# Sequence changes in a minibinder against a POTRA domain-containing protein

The target was a bacterial POTRA domain-containing protein.

Target sequence: MGLLLILWTGGYLHMVDSPLLSRLVGVQLHQFEFVGNLRVEKFRNNFSRQAIHVMTGTVRSNFSDSSNISSIRLKGLAFDDDQKILESQVVYAGVVLSHQELSEWSVSRIREQYKERYGRNEINRNLREGEELPFQVVFFEAGELFSKASAQIISYQRDGRDVYVRIAEN

Starting binder sequence: DDIDFTYTYKIVQEYDEDGNIIGAKLDIRLETPDGKFEAVLDKENIKLPSDEIKALLRALRDRTDDPDLKAVLDYLLDQ

Structure prediction before any mutation:
Amino acid sequence: MGLLLILWTGGYLHMVDSPLLSRLVGVQLHQFEFVGNLRVEKFRNNFSRQAIHVMTGTVRSNFSDSSNISSIRLKGLAFDDDQKILESQVVYAGVVLSHQELSEWSVSRIREQYKERYGRNEINRNLREGEELPFQVVFFEAGELFSKASAQIISYQRDGRDVYVRIAEN
Amino acid sequence: DDIDFTYTYKIVQEYDEDGNIIGAKLDIRLETPDGKFEAVLDKENIKLPSDEIKALLRALRDRTDDPDLKAVLDYLLDQ
Repeated sequence: MGLLLILWTGGYLHMVDSPLLSRLVGVQLHQFEFVGNLRVEKFRNNFSRQAIHVMTGTVRSNFSDSSNISSIRLKGLAFDDDQKILESQVVYAGVVLSHQELSEWSVSRIREQYKERYGRNEINRNLREGEELPFQVVFFEAGELFSKASAQIISYQRDGRDVYVRIAEN
Repeated sequence: DDIDFTYTYKIVQEYDEDGNIIGAKLDIRLETPDGKFEAVLDKENIKLPSDEIKALLRALRDRTDDPDLKAVLDYLLDQ
């Protein structure tokens, strides 16, 4: 096409700049989107008498090929102000506990809720293109050093098969 | 080094239950004294770069210490 000319004239090819190319390149890199902002709230858990940090967000499934998506699984990281990891948690999407539940339940009971592979009321099951799920990550040990948090999708089911996700960069 | 280029990258890769790569994207920037190449590559569009660019990608695959980058380049360049 024109790729050799682009290289030797100092040009380049950019494959992701247009909506059409994004659709042709595939939905795999754009299959999930974090919608809106991630929020982190600090609570005092009355059962354990310790502070917890609760991250809440929304993820959207963007698979355009009629794929059936379930069991979206996320890893949350809590960082201090030096960007050192204070805590890591793995959860399934589709579980959002109330303020009362987060304040009054034991750490063990709270942790167990996020192990529901299809979420509360099975809302993390059979998602189609454009469907959104809330998610929540609770950090129990981040403490007073907590500065910020992040979320990353680490696996999901596509048409009944598990898919694992890895991201790397230099 | 025999080939004088620099590079930056970001990769996303997906695996099945058996550990096989079933999807990947490579956001890459290559720079040589003669020019630069920048693209987001996947299995569908890996055929579009010239033979010269593919040779640089193979050289990167062979030189990199990052096992994730090596695996993605193996996957994309295996036609």

All complexes were modeled, and the binding outcomes drawn from them were predictions rather than measurements.

## Design 1

The starting binder, the first reference, was changed from Tyr7 to His, Val12 to Thr, Gly23 to Pro and Glu52 to Ser. The Tyr7 backbone had hydrogen-bonded to target Asn170, Val12 had rested against target Leu29 and Ile167, and Glu52 had grazed target Leu4.

Once changed, the binder was predicted to grip the target far more loosely than the reference did. It could not be placed reliably. Proline, lacking a backbone NH, may have disrupted the binder's second strand.

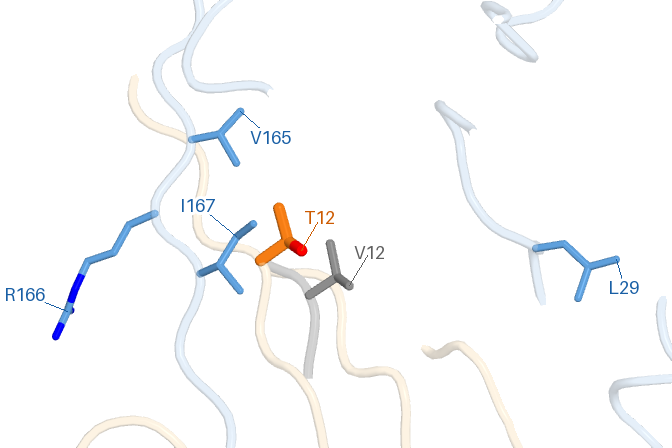
Val12 to Thr is shown with the old side chain in gray, the new in orange, and target Leu29, Val165, Arg166 and Ile167 in blue. In every panel, a dashed line is a polar contact in that particular model; the text goes by what most predictions agree on, which may be fewer bonds.

## Design 2

Binder Glu17 was changed to Leu and Asp34 to Tyr, both in loops. Glu17 had sat near the like-charged target Asp162, while Asp34 had no consistent partner.

Following these changes, the modeled complex was less stable. Its geometry was uncertain, leaving unexplained why removing a likely repulsion brought no net gain.

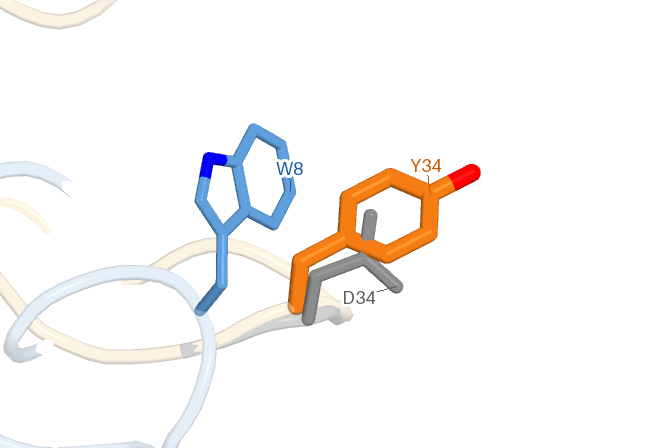
Asp34 to Tyr is overlaid near target Trp8.

## Design 3

This design changed Tyr7 to His, Ile11 to Tyr, Tyr15 to Trp and Gly23 to Thr. Tyr7, Ile11 and Tyr15 had made backbone hydrogen bonds to target Asn170, Ala168 and Tyr164, respectively. Ile11 had also packed against target Ala168, and Tyr15 against target Arg166.

Computationally, the variant bound unfavorably compared with the reference. No dependable arrangement emerged, possibly because larger rings hindered strand pairing.

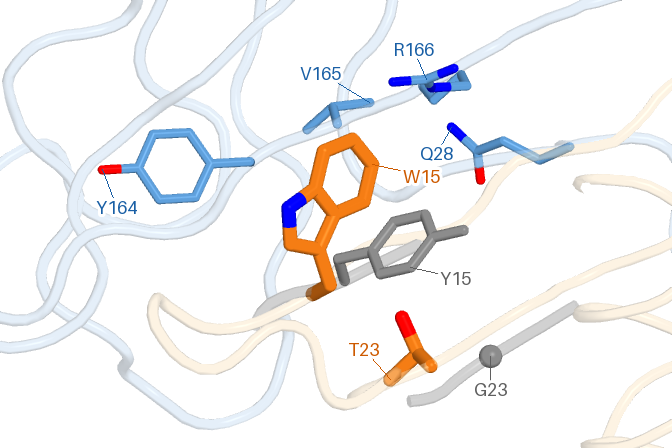
Tyr15 to Trp and Gly23 to Thr appear with target Gln28, Tyr164 and Arg166.

## Design 4

The changes were Tyr7 to Gln, Tyr9 to Phe, Glu14 to Ala and Ala39 to Ser. Both tyrosines had bonded through their backbones to target Asn170. Glu14 had hydrogen-bonded to target Tyr156 and touched target Val163, while Ala39 had brushed target Met15.

With these changes, the binder was expected to bind far worse. Its position was unresolved, but alanine's inability to form side-chain hydrogen bonds may have contributed.

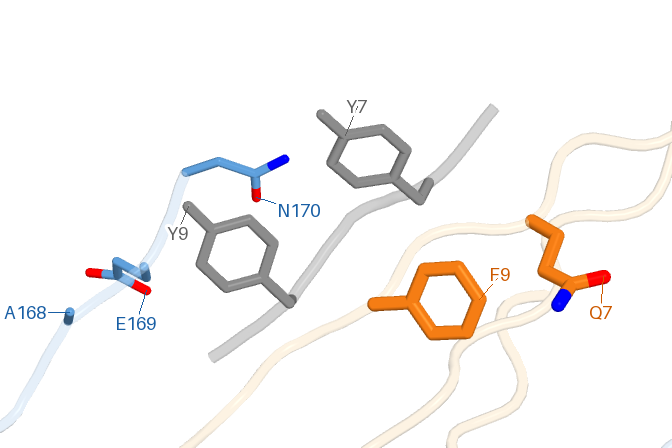
Tyr9 to Phe and Tyr7 to Gln are overlaid beside target Ala168, Glu169 and Asn170.

## Design 5

Binder Val12, which had contacted target Leu29 and Ile167, was changed to Phe, and Glu17, near target Asp162, to Ile.

Per the model, binding moved downward relative to the reference. The new contacts were uncertain, although a phenyl ring may have been too bulky for valine's place.

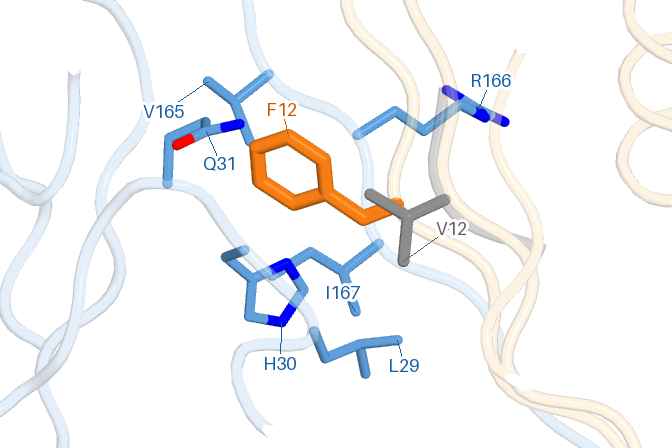
Val12 to Phe is shown among target Leu29, His30, Val165 and Ile167.

## Design 6

Lys25 was changed to Arg in the binder's second strand and Glu38 to Met in its third. They had leaned on target Leu29 and Tyr12, respectively.

The variant's predicted affinity decreased. No trustworthy placement was found to explain this, and preserving the positive charge at position 25 had not been enough to prevent it.

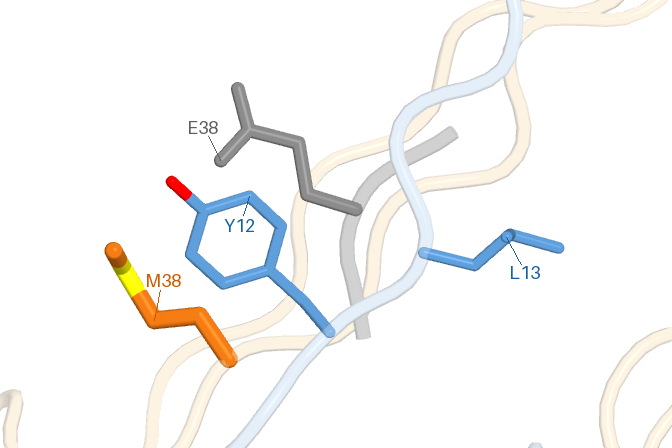
Glu38 to Met is overlaid near target Tyr12 and Leu13.

## Design 7

This design changed Thr8 to Arg, Lys25 to Val and Asp42 to Asn. Thr8 had grazed target Asn170, Lys25 had lain against target Leu29, and Asp42 had no regular contact.

So altered, the binder was expected to hold the target much more loosely than the reference. Its docking was uncertain. Valine may have lacked the reach of lysine's long hydrocarbon stem.

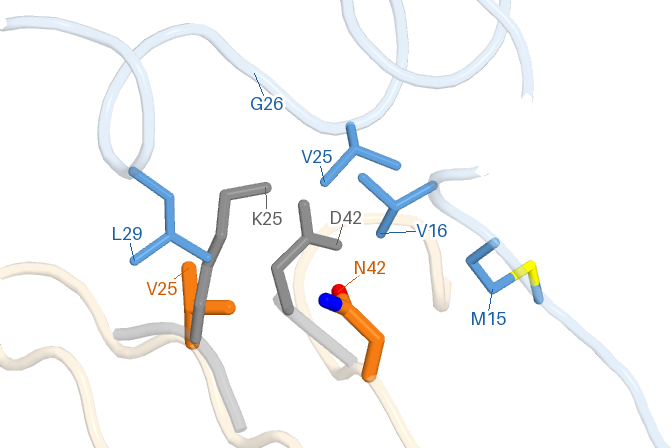
Lys25 to Val and Asp42 to Asn are overlaid with target Met15, Val16 and Leu29.

## Design 8

Leu26 was changed to Met in the binder's second strand and Ile53 to Gln in its second helix. Neither had consistently touched the target.

Following these changes, the modeled complex was more stable, and this design became the reference. The binder shifted on the target, yet neither new residue made a lasting contact, suggesting an indirect effect.

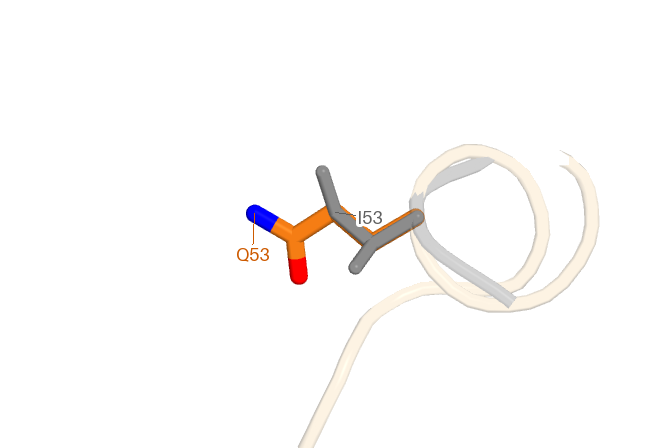
Ile53 to Gln is overlaid, with no target residue near enough to draw.

## Design 9

The changes were Tyr7 to Phe, Lys10 to Arg and Lys25 to Phe. The Tyr7 backbone had bonded to target Asn170, and the lysines had packed against target Glu169 and Leu29, respectively.

Computationally, this binder compared very unfavorably with the reference. It could not be positioned reliably. Arg, Val and Phe at position 25 had all accompanied losses, suggesting a preference for flexible lysine, though none was tested alone.

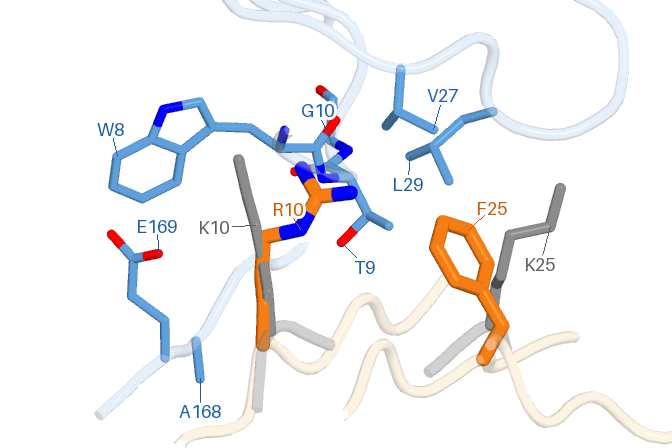
Lys10 to Arg and Lys25 to Phe are overlaid with target Trp8, Val27, Leu29 and Glu169.

## Design 10

This design changed Thr8 to Lys, Gln13 to Met and Asn45 to Ser. Thr8 had brushed target Asn170, Gln13 had paired backbones with target Arg166 and rested against it, and Asn45 had no stable contact in this reference.

With these changes, the binder was predicted to bind better, and it became the reference. Lys8 and Met13 kept the earlier contacts, Ser45 gained none, and the binder moved, with Tyr7 now packing against target Asn170. Methionine may have suited the nonpolar stem of target Arg166, although its contribution was not isolated.

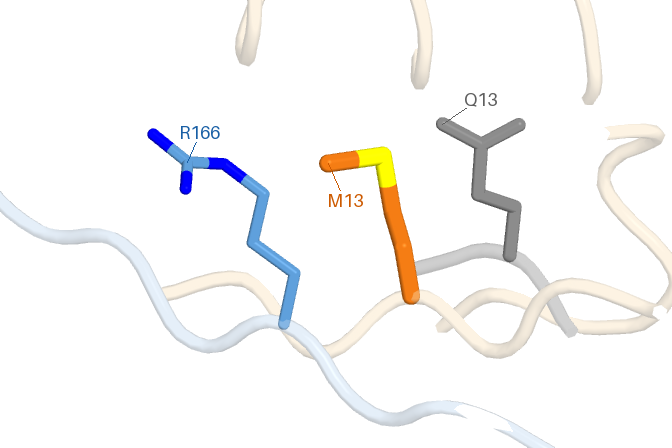
Gln13 to Met is shown beside target Arg166.

## Design 11

Binder Ile22 was changed to Lys, Arg29 to Glu and Glu38 to Arg. Ile22 had packed against target Val163, Arg29 had no regular target partner, and Glu38 by now formed a salt bridge with target Arg23.

Per the model, binding moved sharply downward. The binder shifted, none of the new residues held a contact, and Tyr7 lost its packing against target Asn170. Losing a hydrophobic contact and a charge pair together probably contributed.

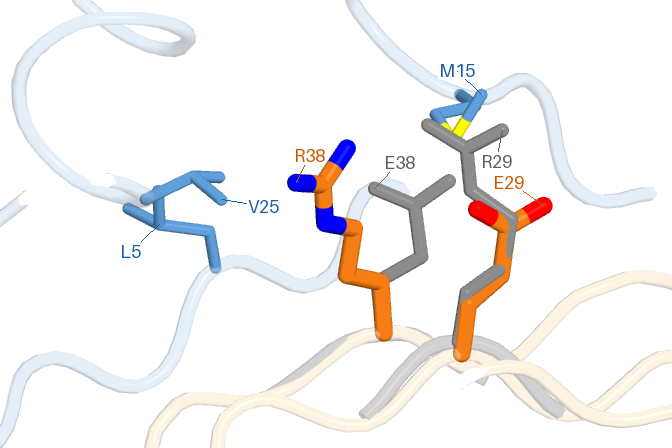
Glu38 to Arg and Arg29 to Glu are overlaid with target Leu5, Met15 and Val25.

## Design 12

The changes were Glu14 to Pro, Glu17 to Leu and Ile22 to Val. Glu14 had hydrogen-bonded to target Tyr156 and, like Ile22, touched target Val163. Glu17 had bonded to the backbone of target Asp162 despite their like charges.

The variant's computed affinity decreased greatly. Its placement was unreliable. Proline may have distorted the pairing strand, and neither glutamate's replacement offered a polar side chain.

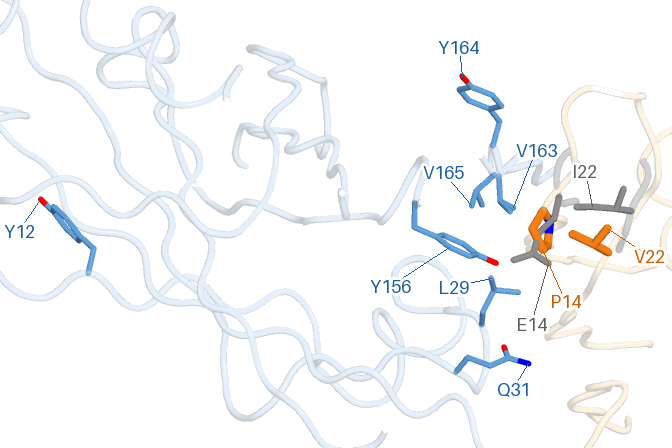
Glu14 to Pro and Ile22 to Val appear with target Leu29, Tyr156 and Val163.

## Design 13

This design changed Val12 to Gly, Tyr15 to Leu, Gly23 to Asn and Glu38 to Ala. Val12 had contacted target Val27, Leu29 and Ile167, and Tyr15 had paired backbones with target Tyr164. Glu38 had formed the bridge to target Arg23, while Gly23 had no consistent partner.

Once changed, the binder was predicted to grip more tightly than the reference, which it replaced. In a shifted pose, Leu15 kept the backbone bond, Asn23 packed against target Leu29, and Gly12 and Ala38 only grazed the target. Tyr7 and Tyr9 lost packing against target Asn170 and Ala168, respectively. Removing valine's side chain may have let neighboring residues settle against target Leu29, but no single change could be credited.

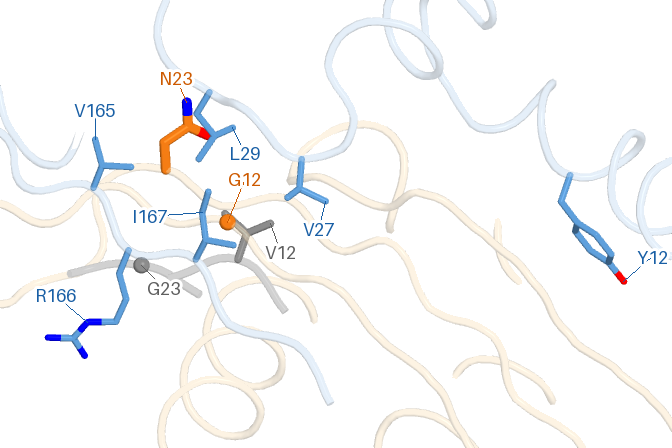
Val12 to Gly and Gly23 to Asn are shown with target Val27, Leu29 and Ile167.

## Design 14

Binder Gly12 was changed to Lys, Leu15 to Ala and Pro49 to Tyr. Gly12 had skimmed target Val27, Leu29, Arg166 and Ile167, Leu15 had paired with target Tyr164, and Pro49 had no lasting contact.

Following these changes, the modeled complex was far less stable. Lys12 met target Val165 and Ile167, Ala15 kept the backbone bond, and Tyr49 reached target Met15. However, the binder moved, separating Lys10 from target Val27, and Glu14 and Asn23 from target Leu29. The long lysine may have wedged this patch apart.

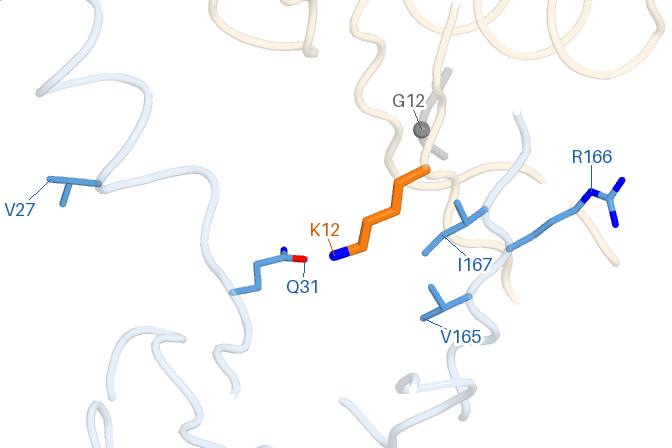
Gly12 to Lys appears among target Val27, Gln31, Val165 and Ile167.

## Design 15

Binder Lys10 was changed to Trp and Met26 back to Leu. Lys10 had packed against target Val27 and Glu169, and Met26 had lightly touched target Val27.

Computationally, the variant bound unfavorably compared with the reference. Trp10 retained only target Glu169 and Leu26 had no regular contact, although Leu15 gained packing against target Arg166. Reduced coverage of target Val27, or loss of a positive charge near target Glu169, may have been responsible.

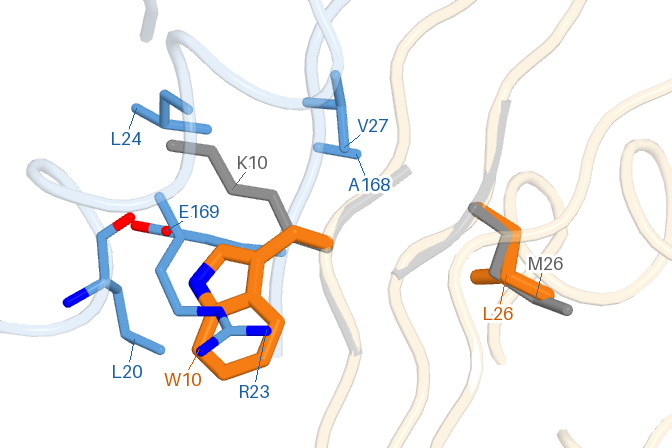
Lys10 to Trp and Met26 to Leu are overlaid with target Leu24, Val27 and Glu169.

## The resulting binder

Design 13 was the best overall, with far better predicted binding than the start. It combined its own changes with those of designs 8 and 10.

Final binder sequence: DDIDFTYKYKIGMELDEDGNIINAKMDIRLETPDGKFAAVLDKESIKLPSDEQKALLRALRDRTDDPDLKAVLDYLLDQ

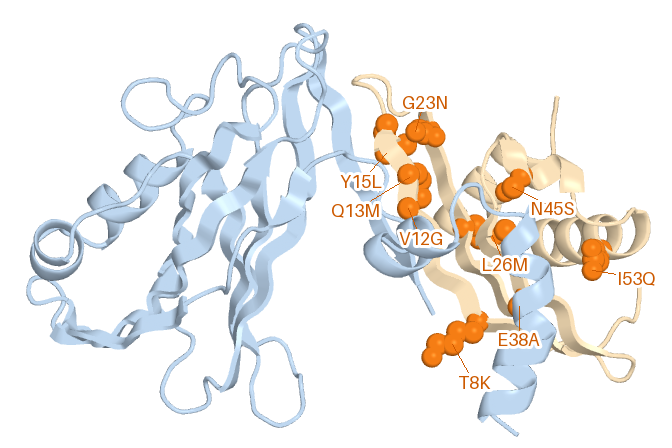
The whole final complex shows the target in pale blue and the binder in pale orange, with side chains that differ from the start as orange spheres.

The predictions favored a binder strand paired with the target's C-terminal stretch, joining the backbones of Tyr9, Ile11, Met13 and Leu15 to target Asn170, Ala168, Arg166 and Tyr164. Largely nonpolar side chains at binder positions 9, 11 and 13 added packing, as did Ile22 against target Val163. Acidic side chains supplied a hydrogen bond from Glu14 to target Tyr156 and a salt bridge from Asp68 to target Arg166.

They also favored covering target Val27 and Leu29 with the flexible side chains of binder Lys10, Glu14, Asn23 and Lys25, alongside glycine at position 12. Disfavored designs had large residues at binder position 12, proline in the first two strands, hydrophobic replacements for Glu17, or substitutions of Tyr7, Lys10, Glu14, Ile22 or Lys25. Because changes always came in groups, these preferences remained inferences.